Designing a minibinder against a nuclear transport factor 2 family protein

The target is a nuclear transport factor 2 family protein: MTPPPRPPPPPPPPPPAASPPPPAAQTPPADVKAIEQVVESFRTSLINKDKPTYMDLFFSDKPEDIGWQYVSEDARLQDIRKAKPDAIKARQIPANNFIALIDGAVASPKPKEEKFSNTKIETDGDVASVSFDYSFHDDGVKTNWGKEMWQLIRTEQGWKIFSVVYSIRDSRSPAD

The starting binder is: MRSKERILFLRNKENGKLLIVNINLETGTIFVEILDEDGDPENSSVLTEEEFEELMKDMGGEWVLVDIDLEEIEE

Here is the predicted structure of the unmutated complex.
């Protein structure tokens, strides 16, 4: 029994019109702009308590897959050590992760905001680093600040945050 | 950034957690940091005096002032 005539092969699909342009490996300015958009979306999703948008910025929705690590500044640590002599500069704390940040913001009716300055981005189009000065503001009060550094990777769904490392300074820390 | 603040350390006698209470004397704003028994950060909040009193009641347990390098405190 002969199969029915084959239809001609379909033309290749057009590029998806709704998709953002993929970051190009040969055009670092386009990648820098896309990464700047990730930084801005992190900032605004926290302000808006928009957990879905916030979670989408990360490579995984599993907290163990994303680096998230504080480092206590020395003067702050010395002050804590007056009450806890065995306190250390940094400990891996599984419950302290990127999801805890947004969950804390969503659970609170008060405004929470991170402010950034001096943002620097380095990339080869496949991996990236971002560094900036941050300050955290709770109900309009600046509570802590420091340096924050991200590693990002480019995926088929765009640039995603893979790790975050940050220092914690507060009113006990030296002025910068 | 210093002379206008009072910082108090409170320790929970039952679980060893630490509260660091930073009181802005100009505004009355209270910033509370909660550290676990190892001195690692757990949580923090900016609170009014009433909210701080409610937090202390809700956490329960016995909280004692840690006698460290206390800043000037009005009684």
């Amino acid at each position: 029994m002969t199969p029915p005539p084959r239809p001609p092969p379909p033309p290749p699909p057009p590029p998806p019109a709704a998709s953002p342009p993929p970051p190009a490996a040969q055009t670092p300015p386009a990648d820098v702009k896309a990464i700047e958009q990730v930084v801005e979306s992190f900032r605004t999703s926290l302000i808006n308590k928009d957990k879905p948008t916030y979670m989408d910025l990360f490579f995984s929705d599993k907290p163990e897959d994303i680096g998230w690590q504080y480092v206590s500044e020395d003067a702050r640590l010395q002050d804590i050590r007056k009450a806890k002599p065995d306190a250390i500069k940094a400990r891996q704390i599984p419950a302290n992760n990127f999801i805890a940040l947004i969950d804390g913001a969503v659970a609170s009716p008060k405004p929470k905001e991170e402010k950034f300055s001096n943002t620097k981005i380095e990339t080869d189009g496949d991996v990236a680093s971002v560094s900036f000065d941050y300050s955290f503001h709770d109900d309009g009060v600046k509570t802590n600040w420091g340096k924050e550094m991200w590693q990002l990777i480019r995926t088929e769904q765009g640039w995603k945050i893979f790790s975050v490392v940050y220092s914690i300074r507060d009113s006990r820390s030296p002025a910068d | 950034m210093r002379s206008k603040e009072r910082i108090l350390f409170l320790r929970n006698k039952e679980n060893g957690k630490l509260l660091i209470v930073n009181i802005n004397l100009e505004t009355g704003t209270i910033f509370v940091e909660i550290l676990d028994e190892d001195g690692d950060p757990e949580n923090s909040s900016v609170l009014t005096e009433e909210e701080f009193e409610e937090l202390m009641k809700d956490m329960g347990g016995e909280w004692v002032l840690v006698d460290i390098d206390l800043e000037e405190i009005e009684e």

All structures here are computed, and every change in binding reflects a model's assessment of the predicted interface rather than a measurement.

1. What does V46S do in the binder's fourth strand? Predicted affinity falls sharply. Val46 packs against the target's Asp138 and Val141, with backbone hydrogen bonds to Lys110 and Asp138. Serine still bonds to both but loses Val141, suggesting that nonpolar contact matters here.

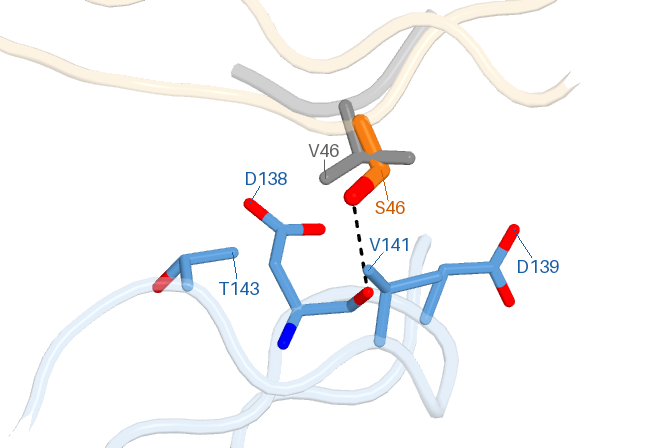
V46S, with the old side chain in gray, the new one in orange, and target residues Asp138, Asp139, Val141 and Thr143 in blue. These views use one predicted model apiece and draw its polar contacts as dashes; the text goes by what most predictions agree on, which may be fewer bonds.

2. How does F31K/P41F compare with the starting design? It scores far below it. The binder's Phe31, in the third strand, rests on the target's Thr143, and its loop residue Pro41 on the target's Tyr70. The mutant cannot be placed reliably, so neither replacement can be singled out.

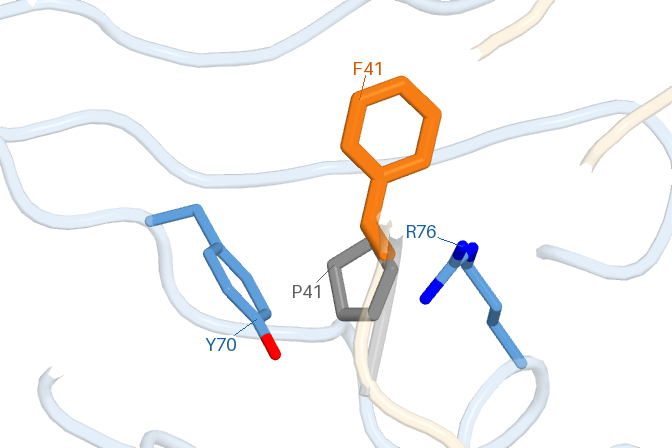
P41F with target residues Tyr70 and Arg76.

3. What about two tyrosines, E33Y/D38Y? Predicted binding is much weaker, and the model finds no convincing arrangement. Glu33, in the third strand, forms salt bridges with the target's Arg76 and Arg172, while Asp38, in a loop, grazes its Ala87 and Arg91. Losing those bridges may hurt, as may the added bulk.

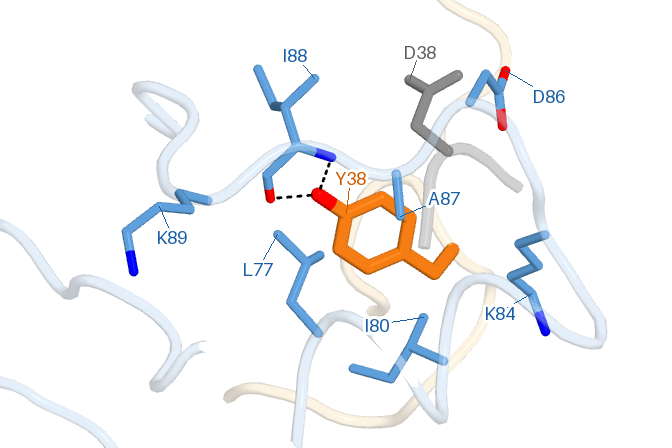
D38Y with nearby target residues, including Ile80, Lys84 and Ala87.

4. Does adding a hydroxyl in the first strand, F9Y, make a difference? Predicted affinity holds about level, and Phe9 stays. Phenylalanine lies against the target's Asp79 and Ala83. Tyrosine hydrogen-bonds to Asp79 but leaves Ala83, apparently an even trade.

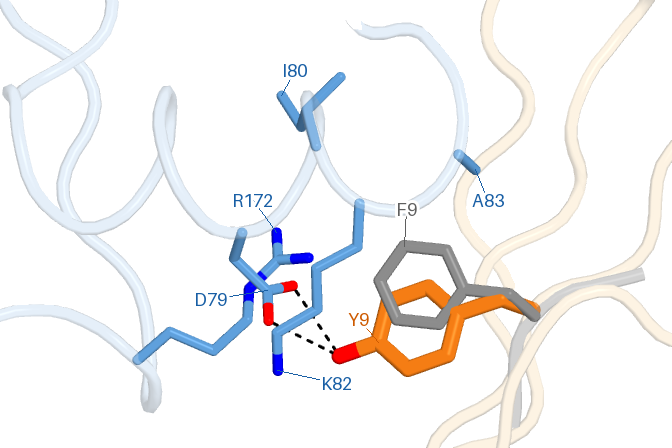
F9Y with target residues including Asp79, Lys82 and Ala83.

5. What follows from E5Q, on the same strand? Predicted affinity rises, making this the running best. Glutamine keeps glutamate's hydrogen bond to the target's Ser171 without the charge, which may suit the neighborhood of the target's Asp170. Elsewhere, the binder's Glu71 gains contact with Arg172 while Ile7 loses it, so the cause is uncertain.

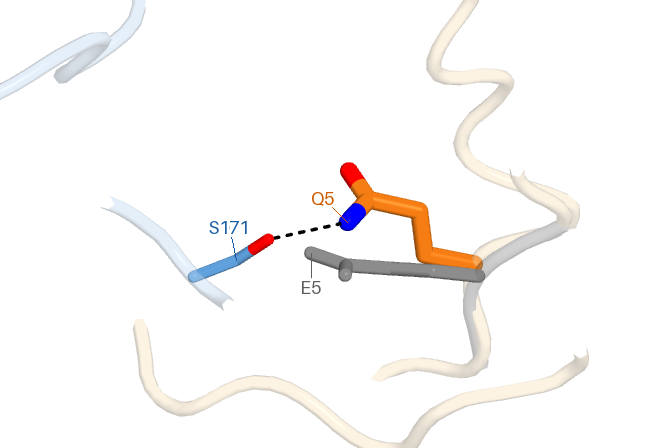
E5Q with target residue Ser171.

6. With Gln5 carried forward, how does V46H/L47W fare? It scores far below the running best. In the fourth strand, Val46 sits against the target's Asp138, Asp139 and Val141, while Leu47 only brushes its Lys110. Two larger rings may crowd this spot, but no dependable complex emerges to show it.

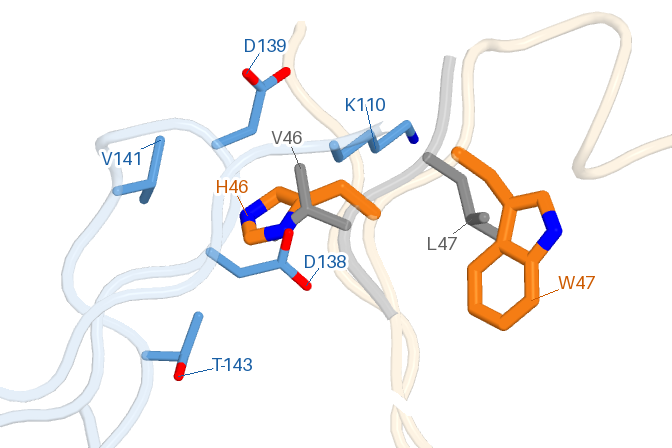
V46H/L47W with target residues including Lys110, Asp138 and Val141.

7. What happens with V66K in the fifth strand? Predicted binding weakens greatly. Lysine touches the target's Ala83 just as valine does, and the binder's Glu71 loses Arg172. These small shifts hardly explain so large a drop.

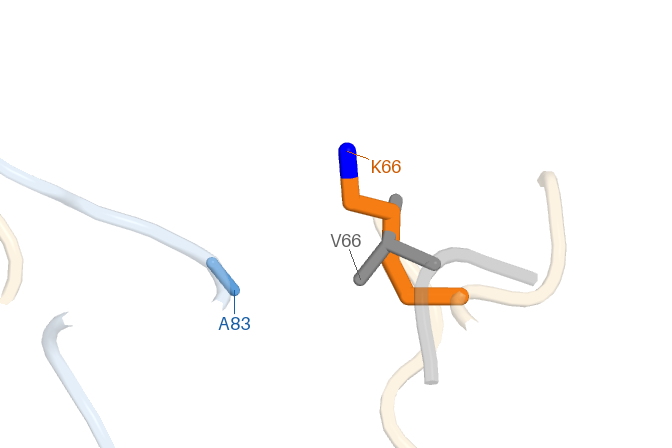
V66K with target residue Ala83.

8. And V46H alone? Predicted affinity falls steeply, with no trustworthy placement of the binder. Histidine is therefore enough to do the damage without Trp47. Its larger, polar ring probably fits poorly where valine meets the target's Val141.

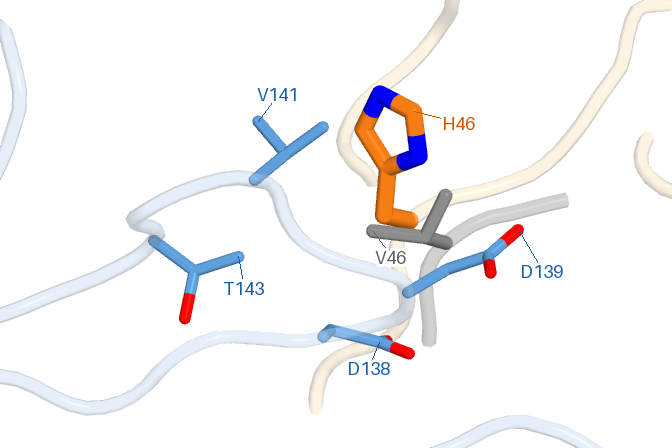
V46H with target residues Asp138, Asp139, Val141 and Thr143.

9. How does the loop respond to P41L? The mutant scores below the running best. Leucine keeps proline's contact with the target's Tyr70 and adds a backbone hydrogen bond to it, but the neighboring Asp40 loses its own bond to that tyrosine. Proline's rigidity may hold the loop in a useful shape.

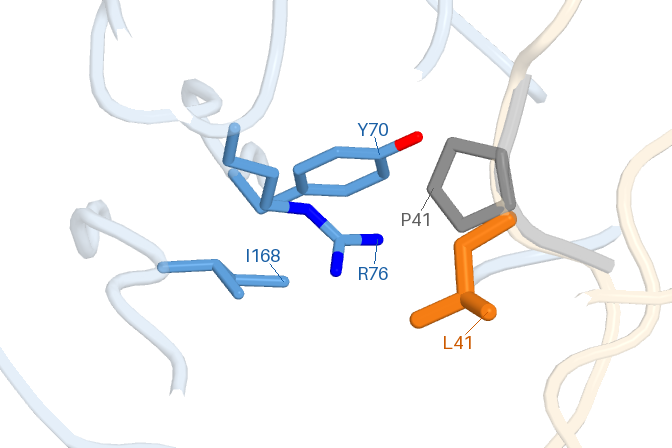
P41L with target residues Tyr70, Arg76 and Ile168.

10. What comes of L18I/S45E, in the second and fourth strands? Predicted binding is stronger, and this becomes the running best. Ile18 covers the target's Ala83 and Lys84 as leucine did, while Glu45 puts a like charge near Asp138, which serine scarcely reached. The binder's Ile7 regains Arg172 and Phe9 meets Lys82, though two backbone bonds to Lys84 disappear. Isoleucine's preference for strands might help, but neither replacement can be credited alone.

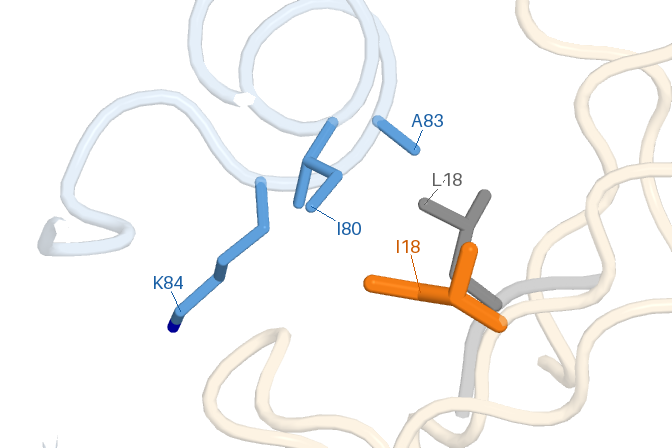
L18I with target residues Ile80, Ala83 and Lys84.

11. Building on Gln5, Ile18 and Glu45, what does S44M/V46S do to the fourth strand? Predicted affinity falls. Ser44 hardly contacts the target, whereas methionine reaches its Thr143 and Asn144. Ser46 keeps Val141 but no longer packs on Asp138 or Asp139, and methionine's new contacts evidently do not make up for what the pair costs.

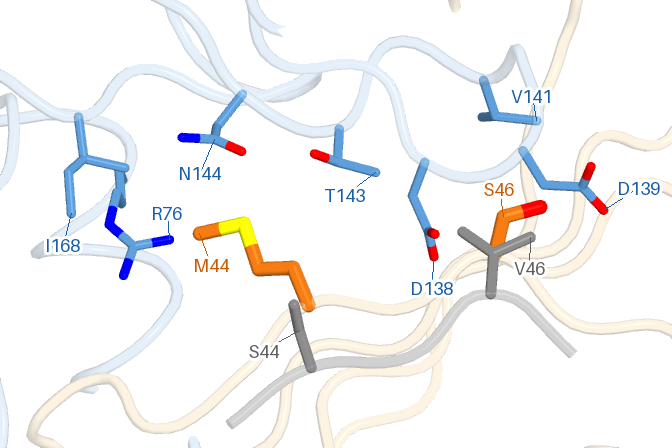
S44M/V46S with target residues including Asp138, Val141, Thr143 and Asn144.

12. What if the pairing is P41F/S44M? This scores below the running best. Phe41 packs on the target's Tyr70 and bonds to it through the backbone, much as leucine did, while Met44 lies against Phe136 and Thr143. Losing proline is a plausible cause, though methionine may share responsibility.

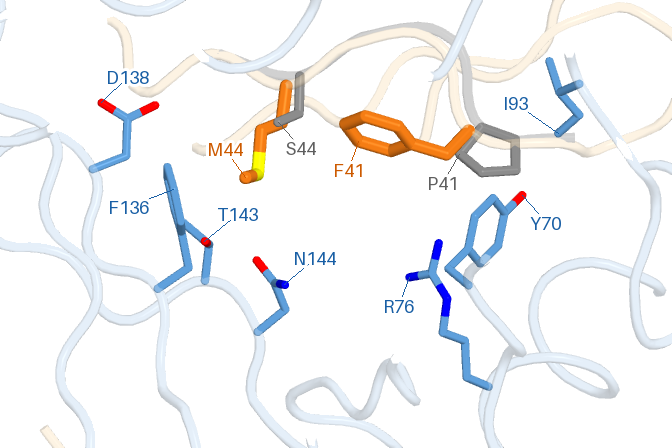
P41F/S44M with target residues including Tyr70, Phe136 and Thr143.

13. How does V46S alone behave in this background? Predicted binding is weaker. Serine makes hydrogen bonds to the side chain and backbone of the target's Asp138 but gives up valine's packing on Asp138, Asp139 and Val141. Polar bonds seem a poor substitute for that fit.

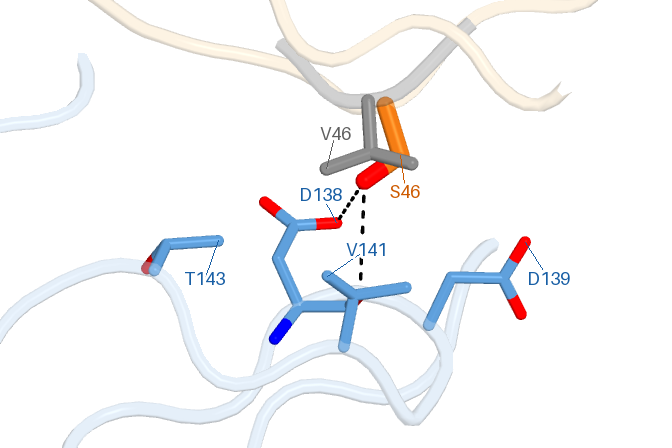
V46S with target residues Asp138, Asp139, Val141 and Thr143.

14. Does reversing a loop charge with E37K matter? Predicted affinity is essentially unchanged, and Glu37 stays. Both side chains leave the residue at the fringe of the target's Lys84, probably too remote for charge to count.

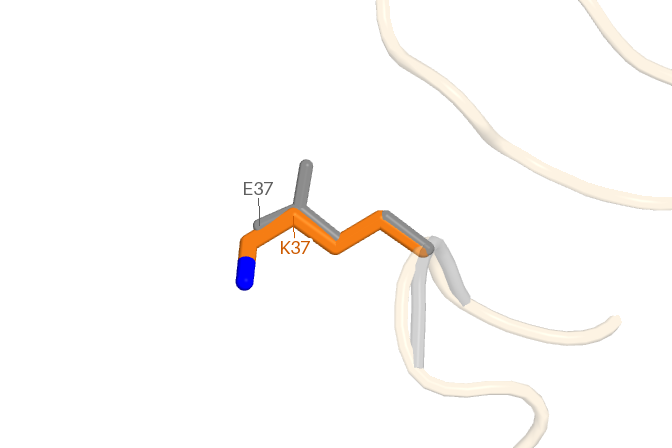
E37K, with no target residue close enough to be drawn.

15. What is the effect of F31I? It scores about level with the running best and is not adopted. Isoleucine keeps phenylalanine's contact with the target's Thr143 and adds Val141, so an aromatic ring appears unnecessary.

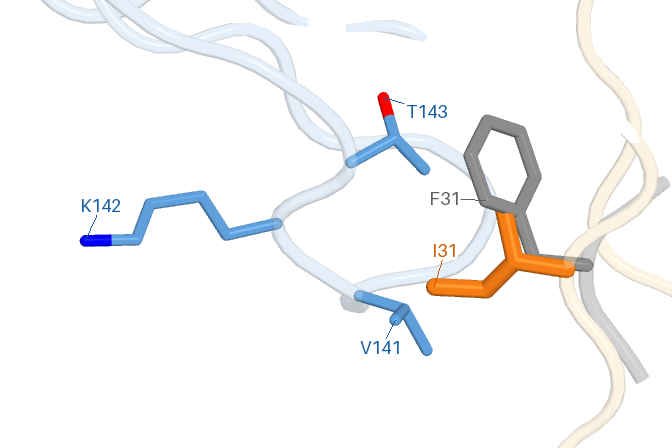
F31I with target residues Val141, Lys142 and Thr143.

16. How about an acid in the fifth strand, V66E? Predicted affinity drops a long way. Val66 now only skims the target's Lys82 and Ala83, and glutamate makes no lasting contact. Since both charges fare badly here, valine may support the binder's own fold, something the target contacts cannot establish.

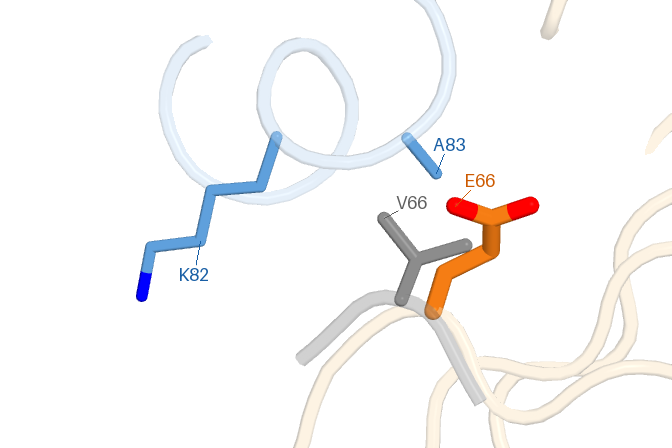
V66E with target residues Lys82 and Ala83.

17. Where does F31K land on its own? It scores below the running best. Lysine reaches the target's Val141 and Thr143, as isoleucine did, and the binder's Asn22 loses a hydrogen bond to Arg172. The comparison suggests that this patch prefers an uncharged, hydrophobic partner.

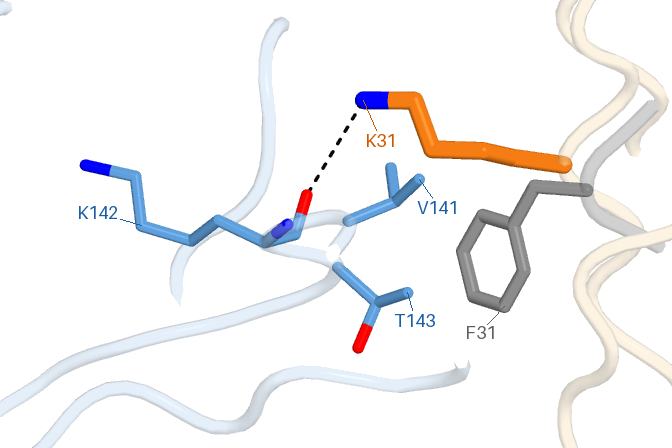
F31K with target residues Val141, Lys142 and Thr143.

18. What does V46L/E71H bring? Predicted binding is far weaker. Leu46 retains the target's Asp138 and Val141 but loses Asp139. In the fifth strand, Glu71 packs and hydrogen-bonds with the target's Ser171, whereas histidine bonds to its backbone and leans on Arg172. Either leucine's different shape or the lost acid could be responsible.

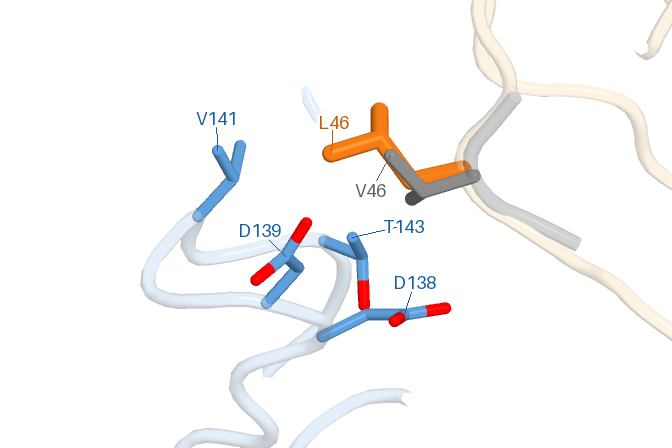
V46L with target residues Asp138, Asp139, Val141 and Thr143.

The best design overall is mutant 10, carrying E5Q/L18I/S45E, with a confidently modelled interface and much stronger predicted binding than the start: MRSKQRILFLRNKENGKILIVNINLETGTIFVEILDEDGDPENSEVLTEEEFEELMKDMGGEWVLVDIDLEEIEE

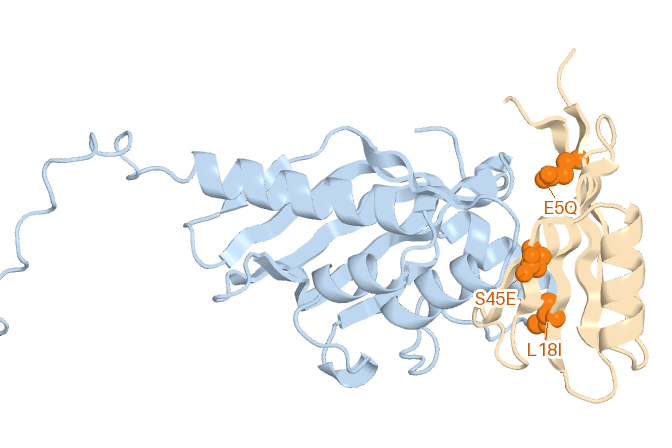
The final complex, with the target in pale blue, the binder in pale orange and side chains that differ from the start as orange spheres.

The predictions favor a binder that lays nonpolar strand residues against the target. Valine at position 46 is the clearest preference, packing on the target's Asp138, Asp139 and Val141 while its backbone bonds to Lys110. Position 31 takes phenylalanine or isoleucine against Thr143, and position 9 either phenylalanine or tyrosine against Asp79. Ile18, favored together with Glu45, joins Leu35 on the target helix bearing Ile80 and Ala83, while Pro41 suits Tyr70.

Around these, the predictions favor neutral Gln5 beside the target's Ser171. The best model also pairs the binder's Glu33, Asp40, Glu51 and Asp69 with the target's Arg76, Arg91, Lys110 and Lys82 respectively, though none of these salt bridges is tested in isolation.

The replacements to avoid, by prediction, are serine or histidine at 46, lysine at 31, leucine at 41 and either charge in place of Val66. Extra hydrogen bonds or contacts do not by themselves raise predicted affinity, especially when they displace a well-fitting valine or proline.